Designing a minibinder against a hexapeptide repeat transferase

The target is a hexapeptide repeat transferase from Bacteroidota, and the sequence used here may be just one domain of the protein.

Target sequence: MSKIINKTFNKINFIRFYILNYLISTIECGYLKLIGVELGNNCSFRGWTSFKKANDSIIKIDENCRFNSRTTSNRIGIRHKCMLTTFEKDAVLQIGSNSGFSGVSIGCFIKIVIGNNVKVGANVLITDSDWHLDDPRVSGPKPVFIGDNVWLGYGVVVMKGVTIGENSIIGINSVVTKDIPANVLAAGNPCKVIKEMKS

The site is built mostly from strands and loops. It includes the basic residues Arg46, Arg66, Arg75 and Lys119, the aromatic residues Trp151 and Tyr154, and the aliphatic residues Ile169 and Ile172. The binder is an 86-residue miniprotein that meets this surface with two helices and part of its sheet.

Starting binder sequence: MEQELREYFAEGMDFWYGEPIDPETDVEIEILKDDDDFVVAEAEYKVDGKTKLAVAVLFKDEDGDFFDYNVANDEKQIKRLKQLAN

The predicted pose of the binder on its target:
Amino acid sequence: MSKIINKTFNKINFIRFYILNYLISTIECGYLKLIGVELGNNCSFRGWTSFKKANDSIIKIDENCRFNSRTTSNRIGIRHKCMLTTFEKDAVLQIGSNSGFSGVSIGCFIKIVIGNNVKVGANVLITDSDWHLDDPRVSGPKPVFIGDNVWLGYGVVVMKGVTIGENSIIGINSVVTKDIPANVLAAGNPCKVIKEMKS
Amino acid sequence: MEQELREYFAEGMDFWYGEPIDPETDVEIEILKDDDDFVVAEAEYKVDGKTKLAVAVLFKDEDGDFFDYNVANDEKQIKRLKQLAN
């Protein structure tokens, strides 16, 4: 009795969440296009996402991207909604098709390019700047490039000027301060190649 | 551990691929590797009576609790993620 009732309720909840996610995604997609974000088809949003686009900047998101901003309790560790910001005119943030993000922070001052089929774990930070542009001890922004099929584990930090090659996996809580070649497993602070992977 | 793997796998398939599955009835898990850092698991799951294959990789924190995960159901990414089990 209770097992059958629980399965029925679980199925109803799945259908209900699908409808809610569809409605939120429809509203978010409309809003993002209204503020000038170039948004491809079939992007979906779980919970409200924070996009802040500087005037005369570009935020372009290709089709089938997914953003999870719904915090969960004790296991997934999404600490905040996805936050994607262009801070300066002429800044360019590009995200390729079929890429997904959980509670990410992306701060773009000049250029961040994220490829196709990139999976970004919870609470990752990707930025092309040290954010202290008026401090003479800090060099200026440097572009960030993340190749296709990259997996950034939970809590990874990608610093300015980094290129991460395609198909590479960056272990949890790594701090990527230098380029990572394609087809590797890399981890640590500072992030270093641990293992080459066959393509 | 197996029930937890099923739940993460189902969440991942729903989020990444839009494929809602019941973790209690529609998923069979085979653990390929279980070390201090992560688990690699192969999953057979059913959608509309058809059996499909996927791989899940789950990262562990210092206490051995699962912390983050990835799933893949296309042949190229399955093969790539399974290399972590070698």

All structures and outcomes below come from a structural model, so they are plausible predictions that no measurement has checked. Each trial mutates the current lead, meaning the best design so far, and is compared with it.

What happens with F59M, in the binder's third strand? Phe59 rests against the target's Trp151 and Ile172. The mutant is predicted to bind better and becomes the current lead. Met59 keeps both partners and also reaches the target's Gly153 and Gly171. Elsewhere, the binder's Phe38 picks up the target's Leu185, and its Asp68 packs against and hydrogen bonds to Trp151. A flexible side chain probably follows this glycine-lined surface more closely than a rigid ring can, letting its neighbors settle in.

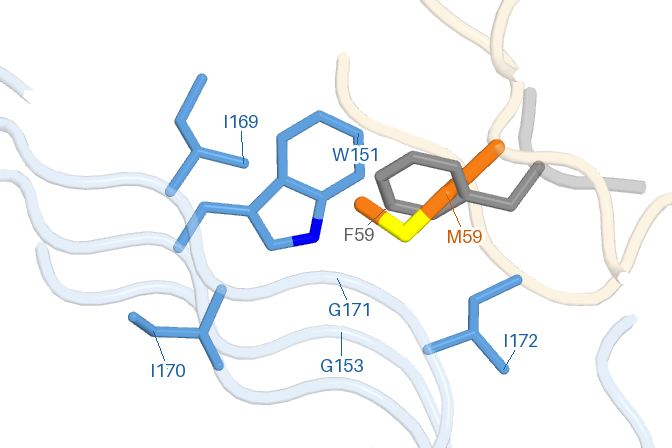
F59M with the old side chain in gray, the new one in orange and target residues in blue, including Trp151, Gly153, Gly171 and Ile172. Dashes in these pictures mark polar contacts in a single prediction; the discussion ignores those that don't recur across predictions.

How does V57L fare, two positions away on the same strand? The binder's Val57 lies against the target's Trp151. Computed binding goes down sharply, and the mutation is dropped. The model no longer places the binder with confidence, so there are no reliable new contacts to read. Leucine is longer and branches farther from the backbone, which may be too much for a snug spot beside the tryptophan.

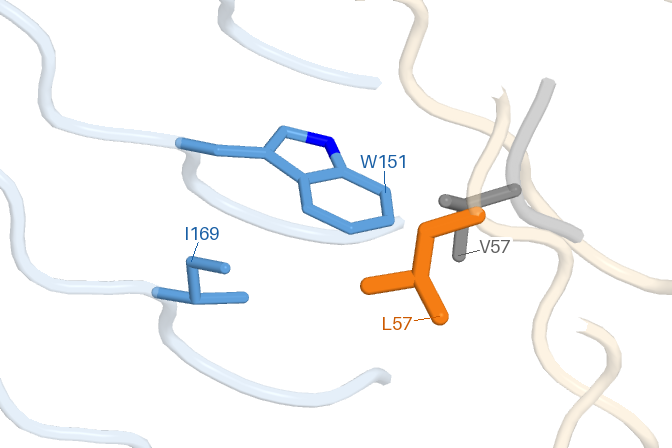
V57L beside the target's Trp151 and Ile169.

What does P23A do? Pro23 sits in a binder loop and makes no lasting contact with the target. Computed binding stays about level, and proline is retained. Ala23 does not engage the target either, which suggests that the interface depends little on this proline's stiffness.

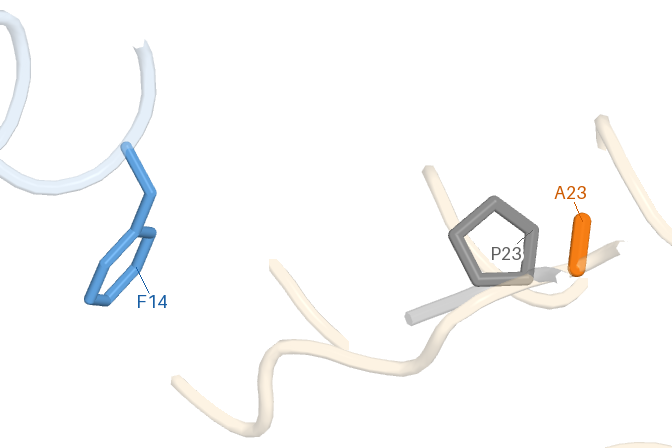
P23A, shown with the target's Phe14.

What comes of D14E, in the binder's first helix? Asp14 forms a salt bridge with the target's Arg46. The mutation is predicted to be roughly neutral and is not kept. Glu14 preserves the bridge and also touches the target's Phe14. The negative charge seems to matter more than the length of the side chain carrying it.

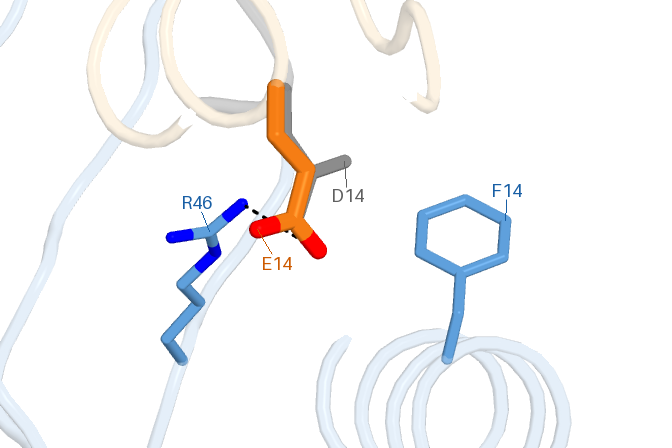
D14E with the target's Phe14 and Arg46.

How about F38V, in the binder's second strand? Phe38 leans on the target's Leu185. This change is predicted to diminish binding and is set aside. Val38 has no stable contact with the target. The binder's Met59 also loses the target's Gly153 and Gly171, and its Asp68 loses the hydrogen bond to Trp151, although its Tyr17 gains one to Lys119. Valine is probably too short to reach Leu185, and the nearby packing may loosen as a result.

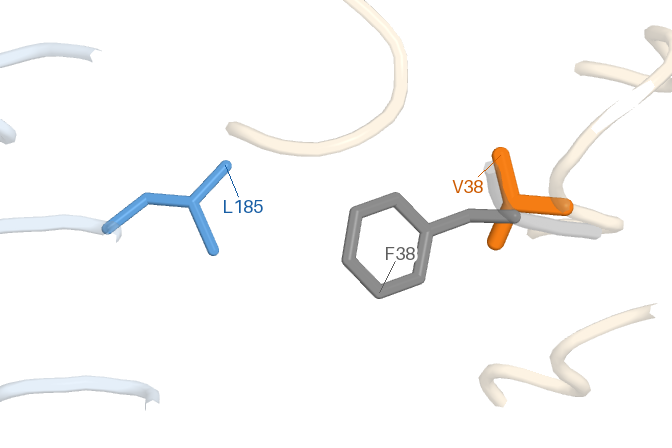
F38V next to the target's Leu185.

What does the same substitution do in the fourth strand, as F67V? The binder's Phe67 contacts the target's Tyr154 and Ile172. The mutation is predicted to boost binding greatly, and the current lead now carries Met59 and Val67. Valine touches the same target residues, so the contacts alone do not explain the gain. It may fit with less crowding, and side chains branched close to the backbone generally suit strands.

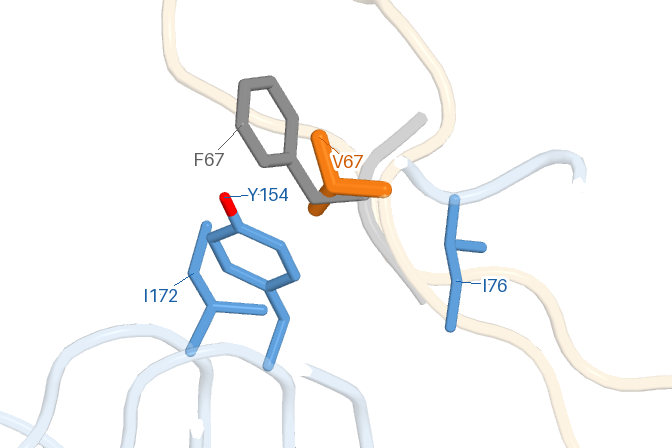
F67V among the target's Ile76, Tyr154 and Ile172.

What follows when Y8I and D14E are made together in the first helix? The binder's Tyr8 lies against the target's Arg75, while Asp14 pairs with Arg46. Computed binding hardly moves, and neither mutation is carried forward. Ile8 packs against the target's Ile76 instead, Glu14 again keeps the salt bridge and reaches the target's Phe14, and the binder's Glu11 gains a hydrogen bond to the target's Asn74. Since D14E was neutral alone, position 8 may simply trade one contact for another of similar worth.

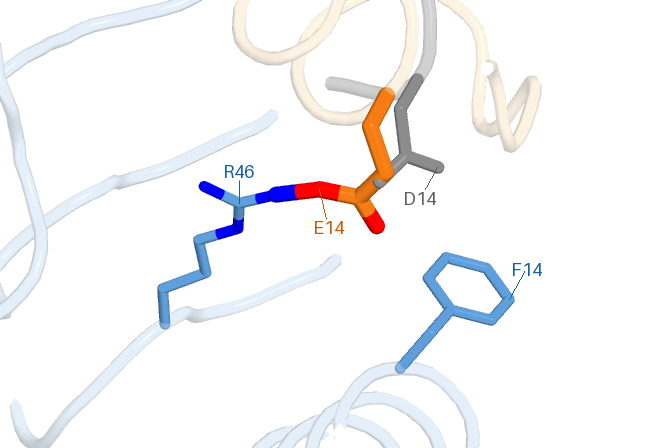
D14E, one of this trial's two mutations, with the target's Phe14 and Arg46.

What is the effect of pairing D68H with Q77D? The binder's Asp68, in the fourth strand, nestles against the target's Trp151, Gly153 and Tyr154, hydrogen bonding to Trp151 and to the backbone of Tyr154. Gln77, in the binder's second helix, touches the target's Asn149. The pair is computed to be strongly unfavorable and is discarded. His68 still bonds to Trp151 and packs on Gly121 and Tyr154, but the backbone bond is gone, and Asp77 has no steady partner. The binder shifts, bringing its Leu81 onto Trp151 while losing packing against the target's Arg75, Leu185 and Ile172. Histidine may be too bulky for the aspartate's niche, but either mutation could be responsible.

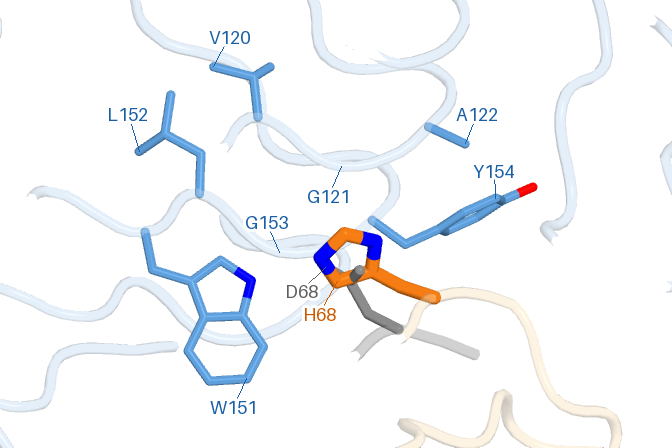
D68H with nearby target residues, including Gly121, Trp151, Gly153 and Tyr154.

What results from E7D, early in the first helix? The binder's Glu7 makes a salt bridge with the target's Arg75. The complex is predicted to be about as stable as before, so glutamate stays. Asp7 keeps the bridge and packs against the same arginine, whose long, flexible side chain can presumably meet either acid.

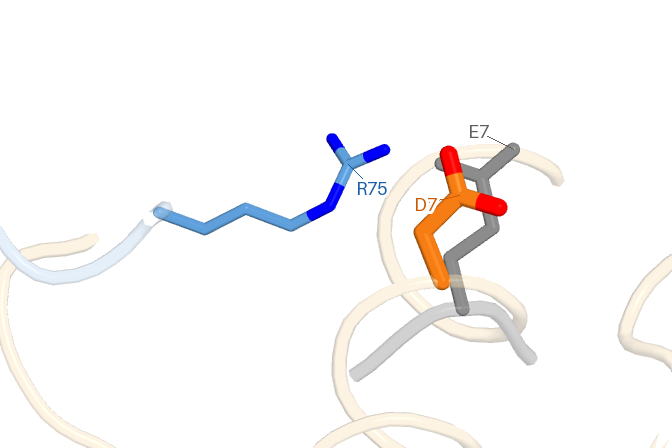
E7D beside the target's Arg75.

How does the design respond to R80N, in the second helix? The binder's Arg80 hydrogen bonds to the backbone of the target's Asn149 and Asn167 and packs against the latter. Predicted binding is essentially unchanged, and the current lead stands. Asn80 retains just the bond to the Asn167 backbone, while the binder's Leu81 gains contact with Trp151. Either the arginine's extra reach is worth little or the new packing makes up for it.

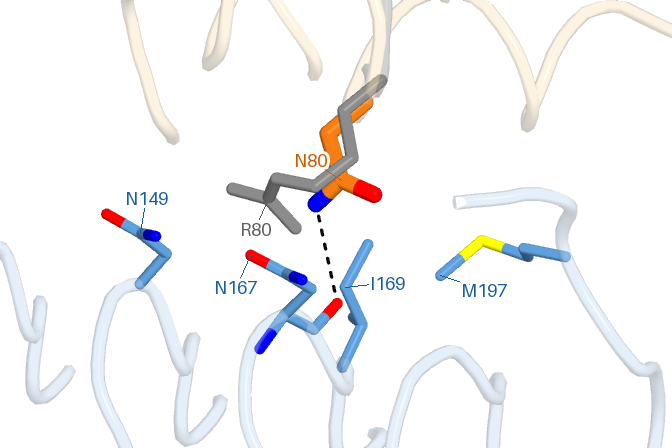
R80N with the target's Asn149, Asn167, Ile169 and Met197.

What does F15Y bring? Phe15, in the binder's first helix, lies across the target's Arg46, Arg66, Phe67 and Asn68, and its backbone hydrogen bonds to Arg66. The mutant is predicted to bind about equally well and is not adopted. Tyr15 keeps these contacts except the one with Phe67. The shared ring probably does the work, as the added hydroxyl finds no hydrogen bond on the target.

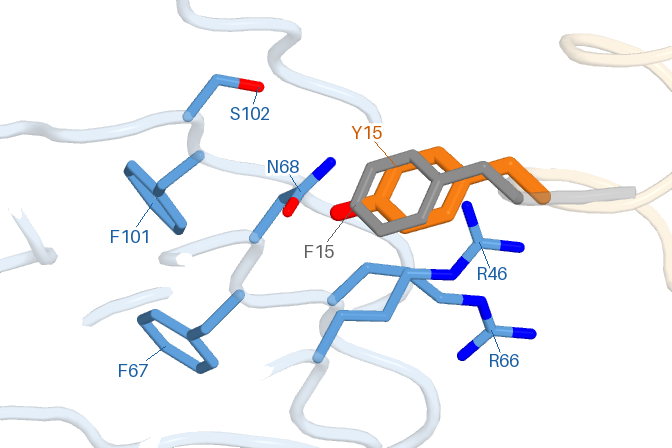
F15Y with surrounding target residues, including Arg46, Arg66, Phe67 and Asn68.

What happens with D68W on its own? The binder's Asp68, as before, is tucked against the target's Trp151, Gly153 and Tyr154, bonding to Trp151 and the Tyr154 backbone. The mutation is predicted to destabilize the complex severely and is rejected. Trp68 spreads over the target's Ile76, Ser102, Val120, Gly121 and Trp151 but makes neither hydrogen bond. The binder's Leu81 gains Trp151, while its Phe38 loses Leu185 and its Leu84 loses Ile169. Broader packing apparently cannot replace a small, well-placed hydrogen bond acceptor, a reading that also fits the histidine trial.

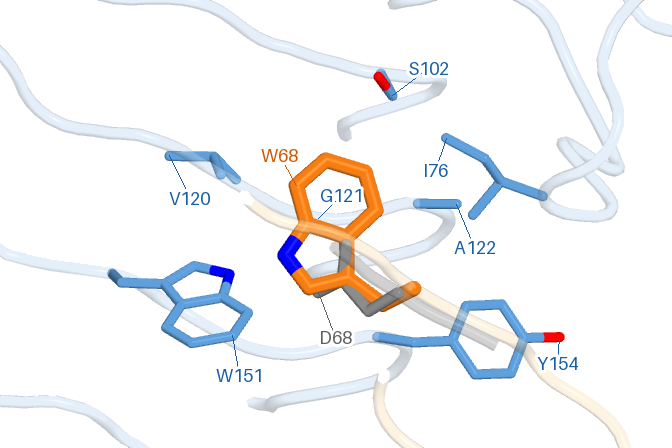
D68W amid target residues including Ile76, Ser102, Val120, Gly121, Trp151 and Tyr154.

How does L81R turn out? Leu81, in the binder's second helix, only grazes the target's Trp151 and Ile169. Computed binding goes down, so leucine remains. Arg81 packs against Ile169, and the neighboring Arg80 gains a hydrogen bond to the target's Asn167. The likely cost is a positive charge placed beside a hydrophobic patch with no acid to pair with.

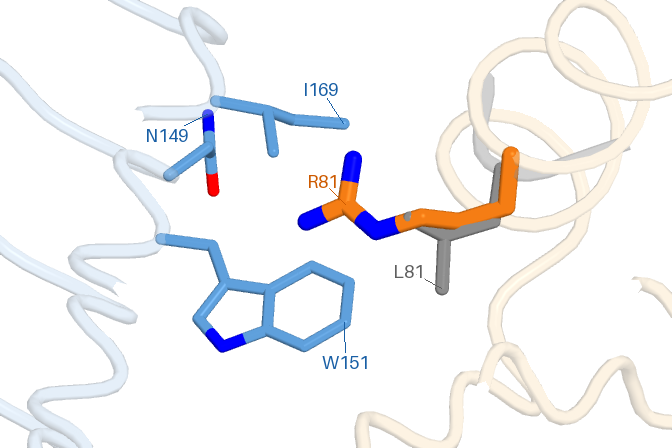
L81R near the target's Asn149, Trp151 and Ile169.

What about K60V, in the third strand? The binder's Lys60 just brushes the target's Ile172. The change is computed to make little difference and is left behind. Val60 is equally marginal, and the binder's Glu11 loses its packing against the target's Arg75. This position probably lies too far out to matter much.

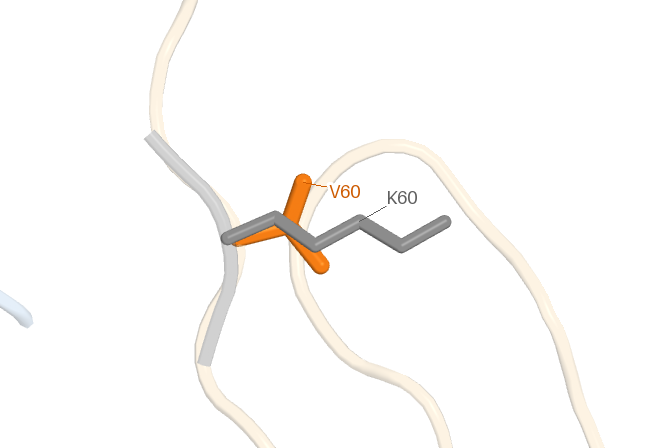
K60V, with no target residue near enough to be drawn.

What do W16Y and N86D do together? Trp16, in the binder's first helix, rests on the target's Gly100 and Lys119, while Asn86, at the binder's C-terminus, scarcely reaches the target's Lys195. The pair is predicted to stabilize the complex, and both mutations join the current lead. Tyr16 keeps the tryptophan's partners, Asp86 remains at the fringe of Lys195, and the binder's Tyr17 gains a hydrogen bond to Lys119. The smaller ring may make room for that bond, or the new acid may be drawn to the basic surface nearby, but neither mutation was tested alone.

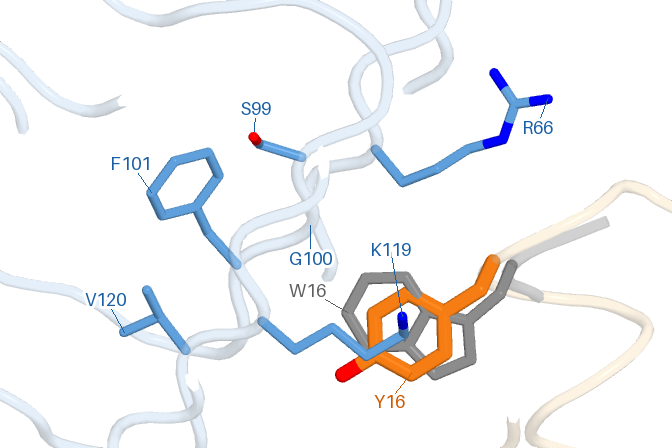
W16Y with neighboring target residues, including Arg66, Gly100 and Lys119.

This design, carrying W16Y, F59M, F67V and N86D, is the best overall. It is predicted to bind far better than the starting binder, and its interface is modelled with confidence.

Final binder sequence: MEQELREYFAEGMDFYYGEPIDPETDVEIEILKDDDDFVVAEAEYKVDGKTKLAVAVLMKDEDGDFVDYNVANDEKQIKRLKQLAD

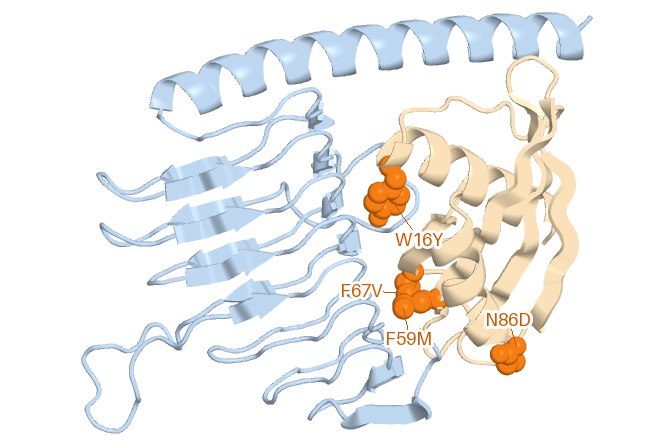
The final complex, with the target in pale blue, the binder in pale orange and the side chains that differ from the start as orange spheres.

The predictions favor a binder that fits closely around the target's Trp151, Gly153, Tyr154 and Ile172. That means a compact valine at binder positions 57 and 67, a flexible methionine at 59, and aspartate at 68 to hydrogen bond with Trp151 and the Tyr154 backbone. Around this center, they favor a large hydrophobic residue at 38 to reach the target's Leu185, and leucine at 81 and 84 near its Ile169.

On the target's basic patch, the modelled interface uses acids at binder positions 7, 11 and 14 to pair with Arg75 and Arg46, with either acid serving at 7 and 14. Aromatic rings at 15, 16 and 17 meet the target's Arg66, Gly100 and Lys119, and tyrosine at 16 is favored in combination with aspartate at 86. Binder positions 8, 23, 60 and 80 appear to tolerate the changes tried. The predictions argue against leucine at 57, bulky rings at 68, a short side chain at 38 and arginine at 81.